User: The target is a bacterial YchJ-like middle NTF2-like domain-containing protein, possibly just one domain of it.

Target sequence: MLTEPCPCQSKKNYQDCCQRYHKDPSKVPTTEHLLRARYTAFVYKLPNFIKQTMIEPALKAYDENFILHSPAQWKSLRILNKDKGGEFDNEGTIQFIVTCLETKESTKPFSVKENSLFKRINGFWVYEKALSIENNPISN

Starting nanobody, numbered sequentially along its chain: EVQLVESGGGVVQPGGSLRLSCVASRITYPILFWAWYRQTPGNQRDWLATIFLRGATGYADSVKGRFTVSRDNAKNTVYLQMNSLRPEDTALYYCRDLLFDYWGQGTLVTVSS

Modelled complex:
Amino acid sequence: MLTEPCPCQSKKNYQDCCQRYHKDPSKVPTTEHLLRARYTAFVYKLPNFIKQTMIEPALKAYDENFILHSPAQWKSLRILNKDKGGEFDNEGTIQFIVTCLETKESTKPFSVKENSLFKRINGFWVYEKALSIENNPISN
Amino acid sequence: EVQLVESGGGVVQPGGSLRLSCVASRITYPILFWAWYRQTPGNQRDWLATIFLRGATGYADSVKGRFTVSRDNAKNTVYLQMNSLRPEDTALYYCRDLLFDYWGQGTLVTVSS
Repeated sequence: MLTEPCPCQSKKNYQDCCQRYHKDPSKVPTTEHLLRARYTAFVYKLPNFIKQTMIEPALKAYDENFILHSPAQWKSLRILNKDKGGEFDNEGTIQFIVTCLETKESTKPFSVKENSLFKRINGFWVYEKALSIENNPISN
Repeated sequence: EVQLVESGGGVVQPGGSLRLSCVASRITYPILFWAWYRQTPGNQRDWLATIFLRGATGYADSVKGRFTVSRDNAKNTVYLQMNSLRPEDTALYYCRDLLFDYWGQGTLVTVSS
């Protein structure tokens, strides 16, 4: 895990990528770093990081047991667009696609496209809500 | 503005069974992730089960082996088969579109002798 490529597909090893943020969420500098760290936390089933990086209304949807018991196999993250969310911003959005298999044995993936809103609260980047979601989007 | 409507709640004796249904309307694509939750007074909603579009499932430990989630994609419906019911299963039961965070109104299950 530590010396393996980070699941977020940054081309860095986990220990040099998302692990630092899993150890200390306050070090997340941008919305892109947060998105990658949250995605990797779903892959590695790290519910505490997921909970700590949410606010309402998203936070009421948090469920540790769902995260730990989901059969989902997260395969890829692709960032499509970003608006604000830099080191000096206090909010930002990211449009992205994740691809998943329902189980390890599945051969037919599905994908979800989301436009997520992030805020900087007390110096910490957090996920607030999805502005839009599309399942199995069709690429043109 | 998906609308979710639960049904099938009621009163049952300990050891009994109930089958809950939840129908989605105003949708243009099948729900990817259906989930069932329950809530007792004064407590947060507890996740019970999830079912994916093609039938993969996950369960909370408290209900595994007693509850079975299933779906009928042609009817835009998710089901929760509840067996071996106990008084502690008394709760308001909700279905949820987990991805879009739509909730039903809830259906009450009371397990008492």

Advisor: Structures and outcomes alike are computed, so every statement about binding is a prediction from a modelled interface rather than a measurement.

User: The nanobody's Arg96, in CDR3, rests against target Ala61. What does p.Arg96Leu do?

Advisor: It is predicted to bind far more weakly, and no reliable bound arrangement emerges. Leucine is shorter and uncharged, so arginine's reach or polar tip may matter beside this target helix.

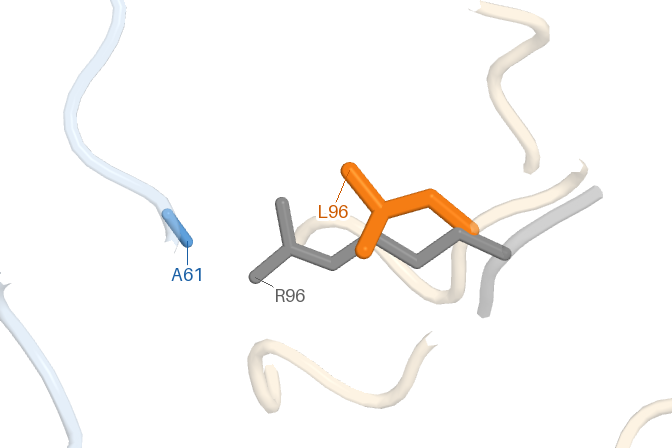
Close-up of p.Arg96Leu near target Ala61, with the old side chain gray, the new one orange and target residues blue. Here and below, any dashes link polar atoms that lie close in one sampled model; only those that persist from model to model count as bonds in the text.

User: What about p.Gly58Asn + p.Leu98Val? Gly58 in CDR2 grazes target His69, and Leu98 in CDR3 lies against target Phe66.

Advisor: The pair is expected to hurt badly, leaving the binder's placement uncertain. Asparagine adds bulk where there was no side chain, and valine may fall short of Phe66, but this variant cannot separate the two effects.

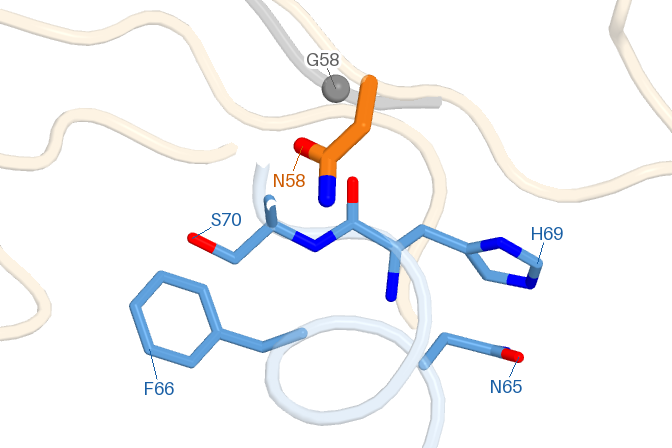
The p.Gly58Asn edit, with target Asn65, Phe66, His69 and Ser70.

User: Next is p.Phe52Tyr + p.Leu53Ile, both in CDR2. Phe52 sits among target Pro71, Ala72, Glu102 and Phe110, while Leu53's backbone hydrogen-bonds to Glu102.

Advisor: This is predicted to destabilize the complex greatly, and the model settles on no dependable fit. Tyrosine's hydroxyl may be hard to accommodate in largely nonpolar surroundings, or isoleucine's branching near the backbone may disturb the loop.

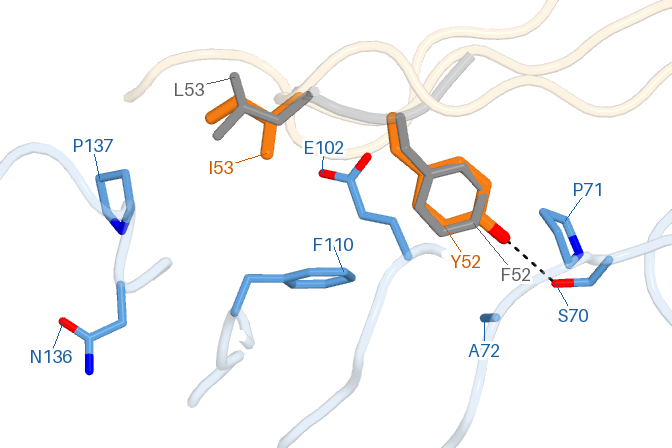
The p.Phe52Tyr + p.Leu53Ile edits near target Pro71, Ala72, Glu102 and Phe110.

User: And p.Gly58Asn alone, replacing the glycine that skims target His69?

Advisor: It is expected to be a much weaker binder than the current lead, again with no trustworthy placement. Asparagine is therefore enough for a large predicted loss without the edit at 98. Space beside the target helix may be limited.

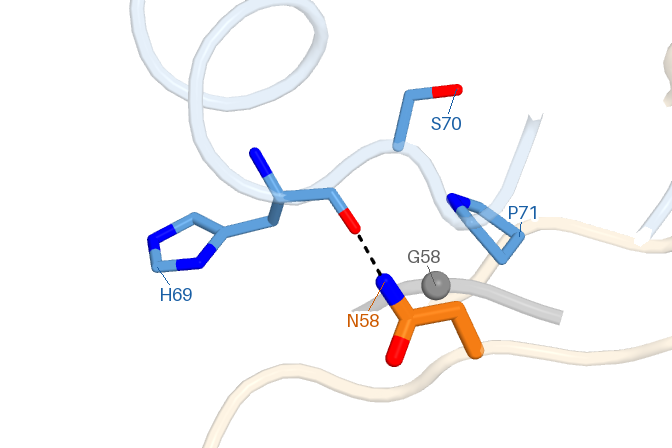
The p.Gly58Asn edit beside target His69, Ser70 and Pro71.

User: In CDR1, Tyr29 touches target Asn135 and Asn136, and Leu32 touches target Phe110 and Asn135. How does p.Tyr29Trp + p.Leu32Pro fare?

Advisor: It is predicted to impair binding severely, and the new contacts cannot be read reliably. Proline restricts the backbone and removes its amide hydrogen, which could reshape the loop. Tryptophan could also be too bulky.

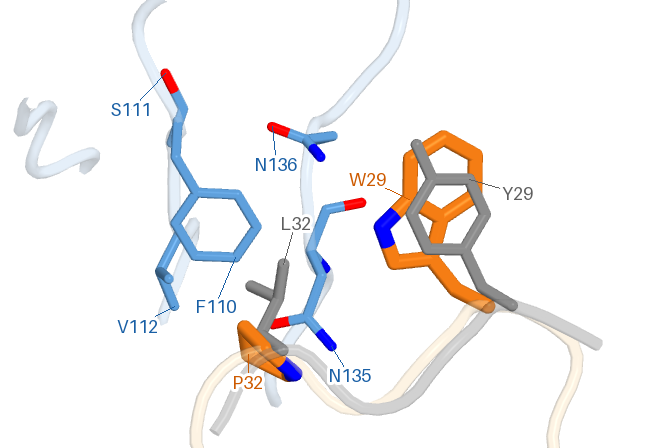
The p.Tyr29Trp + p.Leu32Pro edits facing target Phe110, Val112, Asn135 and Asn136.

User: Consider p.Arg96Thr + p.Asp101Arg in CDR3. Arg96 leans on target Ala61, which Asp101 only brushes.

Advisor: The variant is predicted to bind more weakly, without a convincing docked structure. Both replacements of Arg96 now accompany losses, although the charge reversal at 101 could contribute here, perhaps through repulsion from target Lys60.

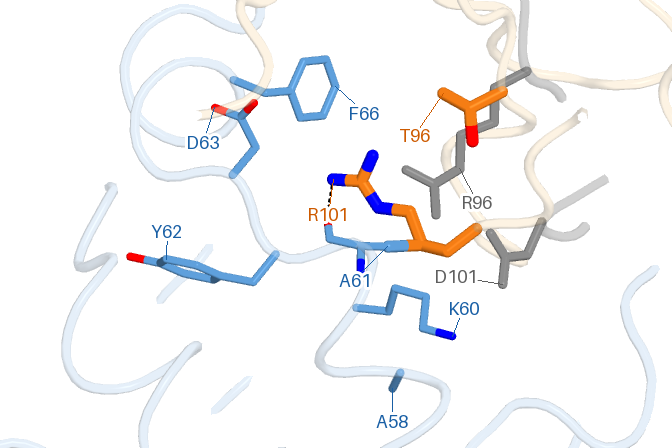
The p.Arg96Thr + p.Asp101Arg edits near target Lys60, Ala61 and Asp63.

User: What happens with p.Leu32Val + p.Leu53Trp? Leu32 meets target Phe110 and Asn135, and Leu53 makes its backbone hydrogen bond to target Glu102.

Advisor: The combination is expected to hurt, and the bound geometry is unresolved. Valine may not reach Phe110 as leucine does, or the large tryptophan ring may displace CDR2 from Glu102.

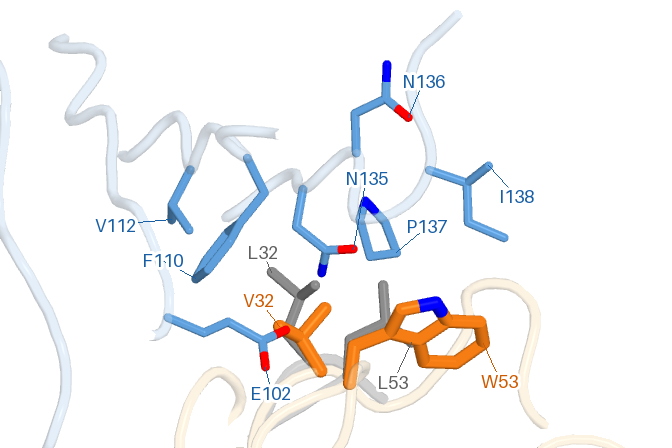
The p.Leu32Val + p.Leu53Trp edits with target Glu102, Phe110, Asn135 and Pro137.

User: How about p.Tyr29His, at the CDR1 tyrosine lying against target Asn135 and Asn136?

Advisor: Predicted binding is about the same, so the starting design remains the current lead. His29 stays against Asn135 and hydrogen-bonds to it, but no longer touches Asn136. The polar gain may simply offset the smaller contact surface.

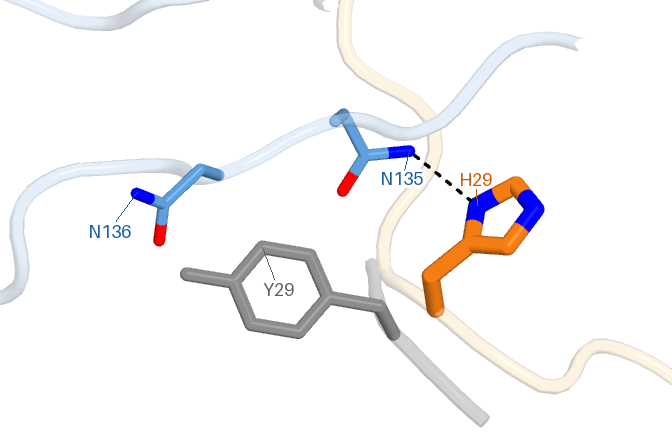
The p.Tyr29His edit next to target Asn135 and Asn136.

User: Now p.Phe52Tyr + p.Leu99Ile. Phe52 contacts target Pro71, Ala72, Glu102 and Phe110, and Leu99 in CDR3 covers target Val112 and Ile133.

Advisor: This is expected to be a far weaker binder, with no credible pose. Both variants carrying Tyr52 fare very poorly, which casts suspicion on the hydroxyl. Neither isolates it, though, and isoleucine might fit the target's hydrophobic strand residues less well than leucine.

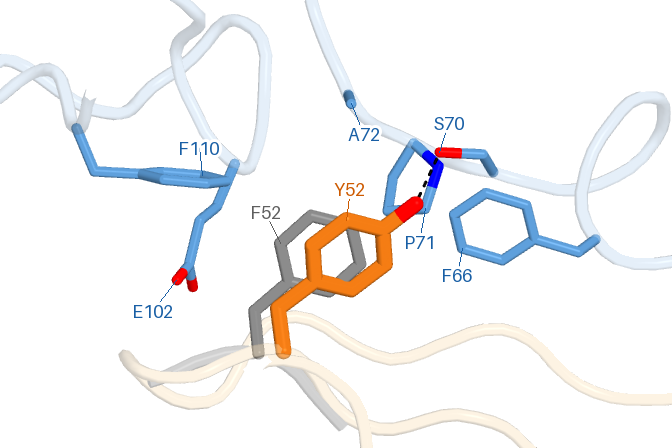
The p.Phe52Tyr edit among target Phe66, Pro71, Ala72, Glu102 and Phe110.

User: Gly58 and Tyr59 in CDR2 each make only glancing contact with target His69. What comes of p.Gly58Ser + p.Tyr59Ser?

Advisor: The pair is predicted to improve binding and becomes the current lead. Ser58 nestles against His69 and hydrogen-bonds to its backbone, while Ser59 has no lasting target contact. Binder Asp101 also settles against target Ala61. Serine may be small enough to fit where asparagine does not, but removing Tyr59 could contribute too.

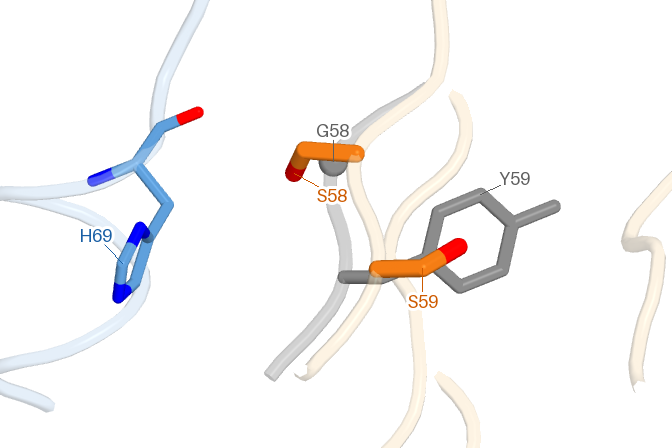
The p.Gly58Ser + p.Tyr59Ser edits beside target His69.

User: From that lead, what does p.Ser58Arg do to the serine that touches target His69 and bonds to its backbone?

Advisor: It is predicted to destabilize the complex sharply, and no well-defined binding mode remains. Arginine removes the short hydroxyl side chain and is much longer. Together with the asparagine result, this suggests that position 58 has room only for something small.

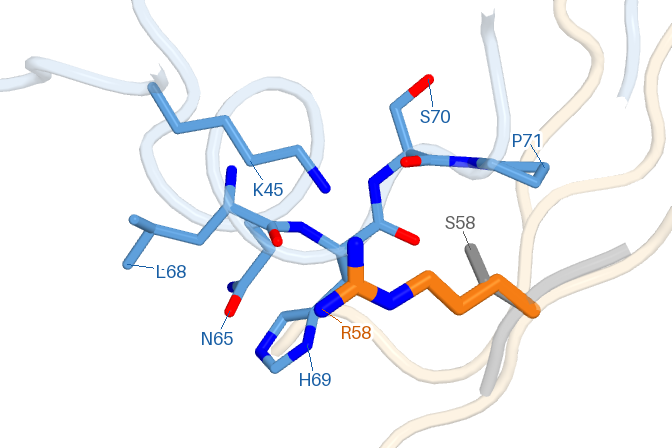
The p.Ser58Arg variant laid onto the earlier design's pose, near target Asn65, Leu68, His69 and Ser70.

User: Then p.Arg54Asp + p.Leu99Phe. Arg54 in CDR2 lies along target Glu102 and Lys108, bonds to Glu102 through its own backbone, and hydrogen-bonds to the backbones of target Lys108 and Ile138. Leu99 sits on target Val112 and Ile133.

Advisor: The variant is predicted to bind much more weakly, and its position on the target is unclear. Aspartate brings negative charge near Glu102 and offers little surface for packing, while phenylalanine may crowd Leu99's site. Either could be responsible.

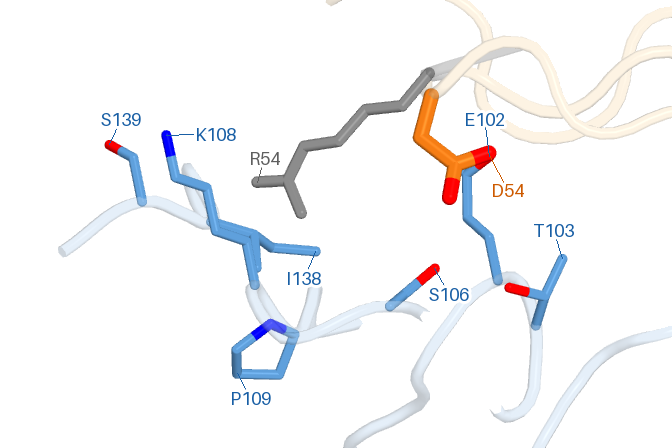
The p.Arg54Asp edit laid onto the earlier design's pose, near target Glu102, Lys108 and Ile138.

User: What about p.Leu53His alone, where the leucine's backbone bonds to target Glu102?

Advisor: It is predicted to impair binding. His53 loses that hydrogen bond and only skims Glu102. Because the bond comes from the backbone, the side chain probably matters indirectly, with leucine helping to hold the loop in position.

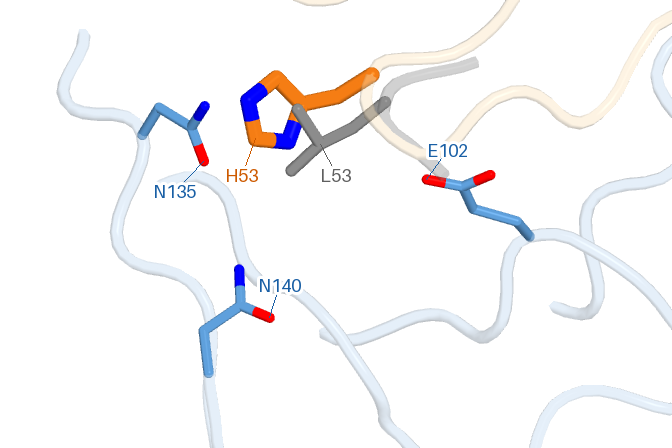
The p.Leu53His edit with target Glu102, Asn135 and Asn140.

User: And p.Arg54Tyr? Arg54 still has its contacts with target Glu102 and Lys108, including the backbone bond to Glu102, plus its bonds to the backbones of Lys108 and Ile138.

Advisor: This variant is predicted to bind more tightly and takes over as the current lead. Tyr54 keeps the backbone bond to Glu102 and the packing against Glu102 and Lys108, but gives up the bonds to the Lys108 and Ile138 backbones. A flat, neutral ring may suit the hydrocarbon stretches of those side chains while avoiding positive charge beside Lys108.

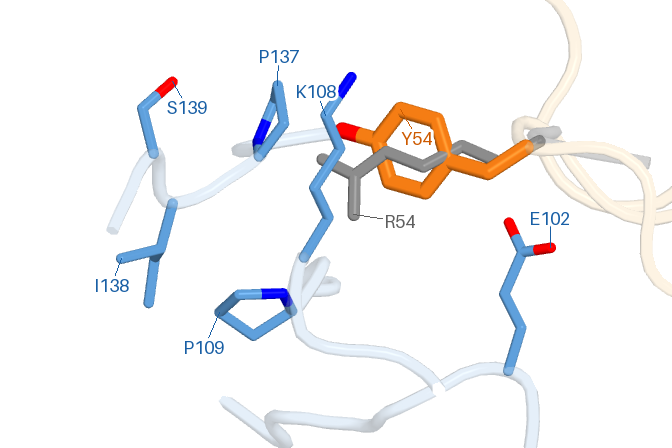
The p.Arg54Tyr edit near target Glu102, Lys108, Pro109 and Ile138.

User: Next is p.Phe52Leu + p.Leu98Tyr. Phe52 is surrounded by target Pro71, Ala72, Glu102 and Phe110, and Leu98 rests on target Phe66.

Advisor: The pair is predicted to stabilize the complex greatly, making it the current lead. Leu52 keeps Pro71, Ala72 and Glu102 but leaves Phe110, and Tyr98 stays on Phe66. Binder Phe33 now reaches target Ala72 and Trp74, and framework Tyr37 meets target Asp63, although binder Leu99 loses target Ile133.

The smaller leucine may let the surfaces settle closer, and tyrosine offers Phe66 an aromatic partner. Neither edit can be credited alone.

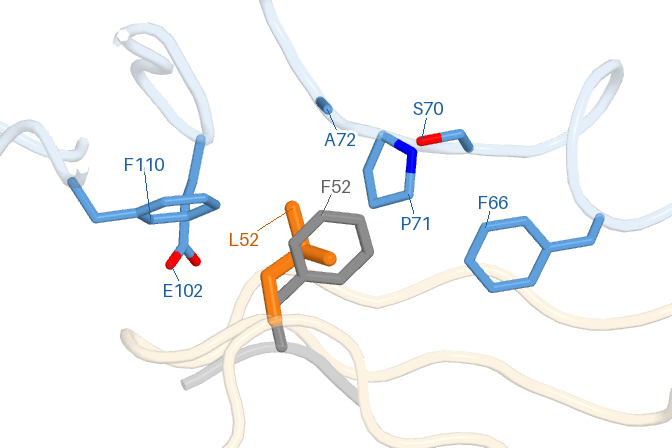
The p.Phe52Leu edit among target Phe66, Pro71, Ala72, Glu102 and Phe110.

User: How does p.Leu32Asp + p.Ser58Arg compare? Leu32 lies against target Phe110 and Asn135, and Ser58 bonds to the backbone of target His69.

Advisor: It is expected to hurt heavily, and the model offers no reliable complex. Arg58 gives a large predicted loss by itself in an earlier lead, so it could explain this one. A charged aspartate against Phe110 also seems unfavorable, but its share is unknown.

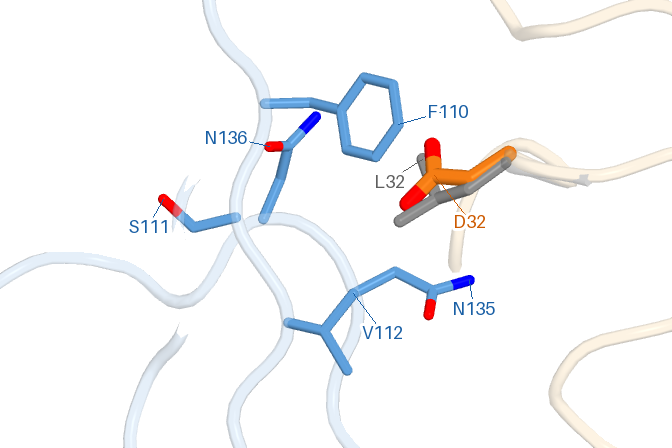
The p.Leu32Asp edit laid onto the earlier design's pose, facing target Phe110, Val112 and Asn135.

User: What of p.Leu52Ile + p.Gly55Tyr in CDR2? Leu52 touches target Pro71, Ala72 and Glu102, and Gly55's backbone hydrogen-bonds to Glu102.

Advisor: This is expected to be a much weaker binder. Ile52 trades Ala72 for Phe110, while Tyr55 keeps the backbone bond and adds packing against Glu102. Binder Leu53 gains target Pro137, but binder Trp47 loses target Phe66 and binder Tyr54 loses Phe110.

The local contacts do not explain so large a drop. Isoleucine's branching or the loss of glycine's flexibility may shift the whole binder.

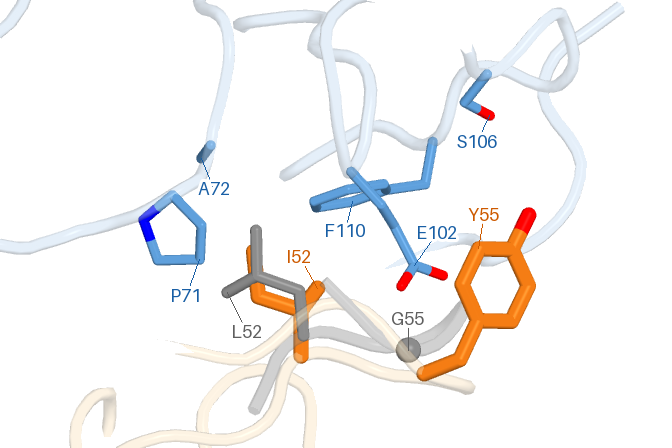
The p.Leu52Ile + p.Gly55Tyr edits near target Pro71, Ala72, Glu102 and Phe110.

User: And p.Leu52Gln, replacing the leucine that sits against target Pro71, Ala72 and Glu102?

Advisor: It is predicted to impair binding severely. Gln52 hydrogen-bonds to target Ser70 and the Glu102 backbone and still touches Pro71 and Glu102, but loses Ala72. Binder Trp47, Leu53 and Ala56 also come away from target Phe66, Phe110 and Pro71, respectively. The new bonds apparently cannot repay the cost of burying a polar amide and loosening the surrounding packing.

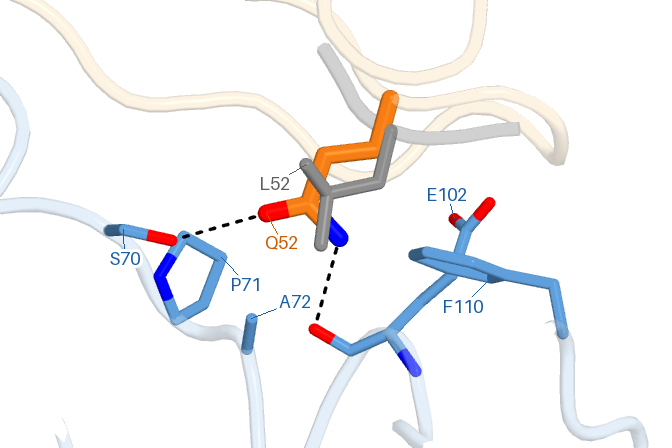
The p.Leu52Gln edit with target Ser70, Pro71, Ala72, Glu102 and Phe110.

User: Which design comes out best overall?

Advisor: The one carrying p.Phe52Leu + p.Arg54Tyr + p.Gly58Ser + p.Tyr59Ser + p.Leu98Tyr. It is predicted to bind far more tightly than the starting nanobody, and its interface is modelled with confidence.

Final sequence: EVQLVESGGGVVQPGGSLRLSCVASRITYPILFWAWYRQTPGNQRDWLATILLYGATSSADSVKGRFTVSRDNAKNTVYLQMNSLRPEDTALYYCRDYLFDYWGQGTLVTVSS

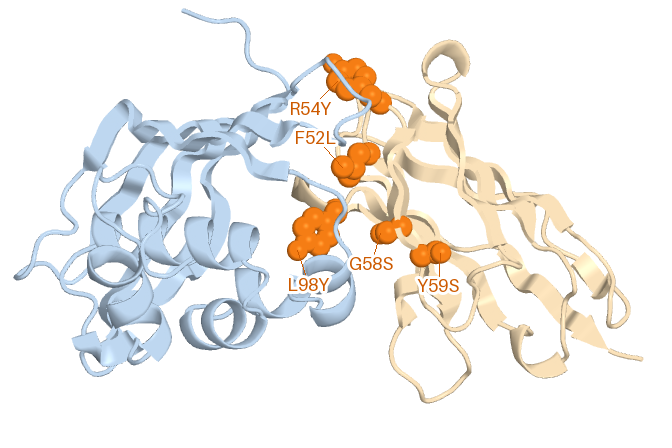
The whole final complex, with the target pale blue, the binder pale orange and side chains that differ from the start as orange spheres.

User: What does this target want from a binder?

Advisor: The predictions favor hydrophobic cover across its helical and strand surfaces. Binder Phe33, Ala35, Trp47, Thr50 and Tyr98 gather around target Phe66. Binder Leu32, Phe33, Leu53 and Tyr54 cover target Phe110, while binder Leu99 and Phe100 meet target Val112 and Ile133. Many of these positions are never varied alone, so their importance is inferred from the structure.

The main polar anchor is target Glu102, held by the backbone of binder residues 53 to 56. In and around that loop, the predictions favor nonpolar leucine at 52, in combination with Tyr98, along with leucine at 53 and tyrosine at 54. Position 58 suits a small serine bonding to the backbone of target His69. Binder Tyr37 and Arg96 add hydrogen bonds to target Asp63 and the Ala61 backbone, and position 29 accepts tyrosine or histidine.

The clearest edits to avoid are glutamine at 52, histidine at 53, asparagine or arginine at 58, and leucine at 96. Extra hydrogen bonds do not guarantee tighter predicted binding here, especially when they come at the expense of the surrounding packing.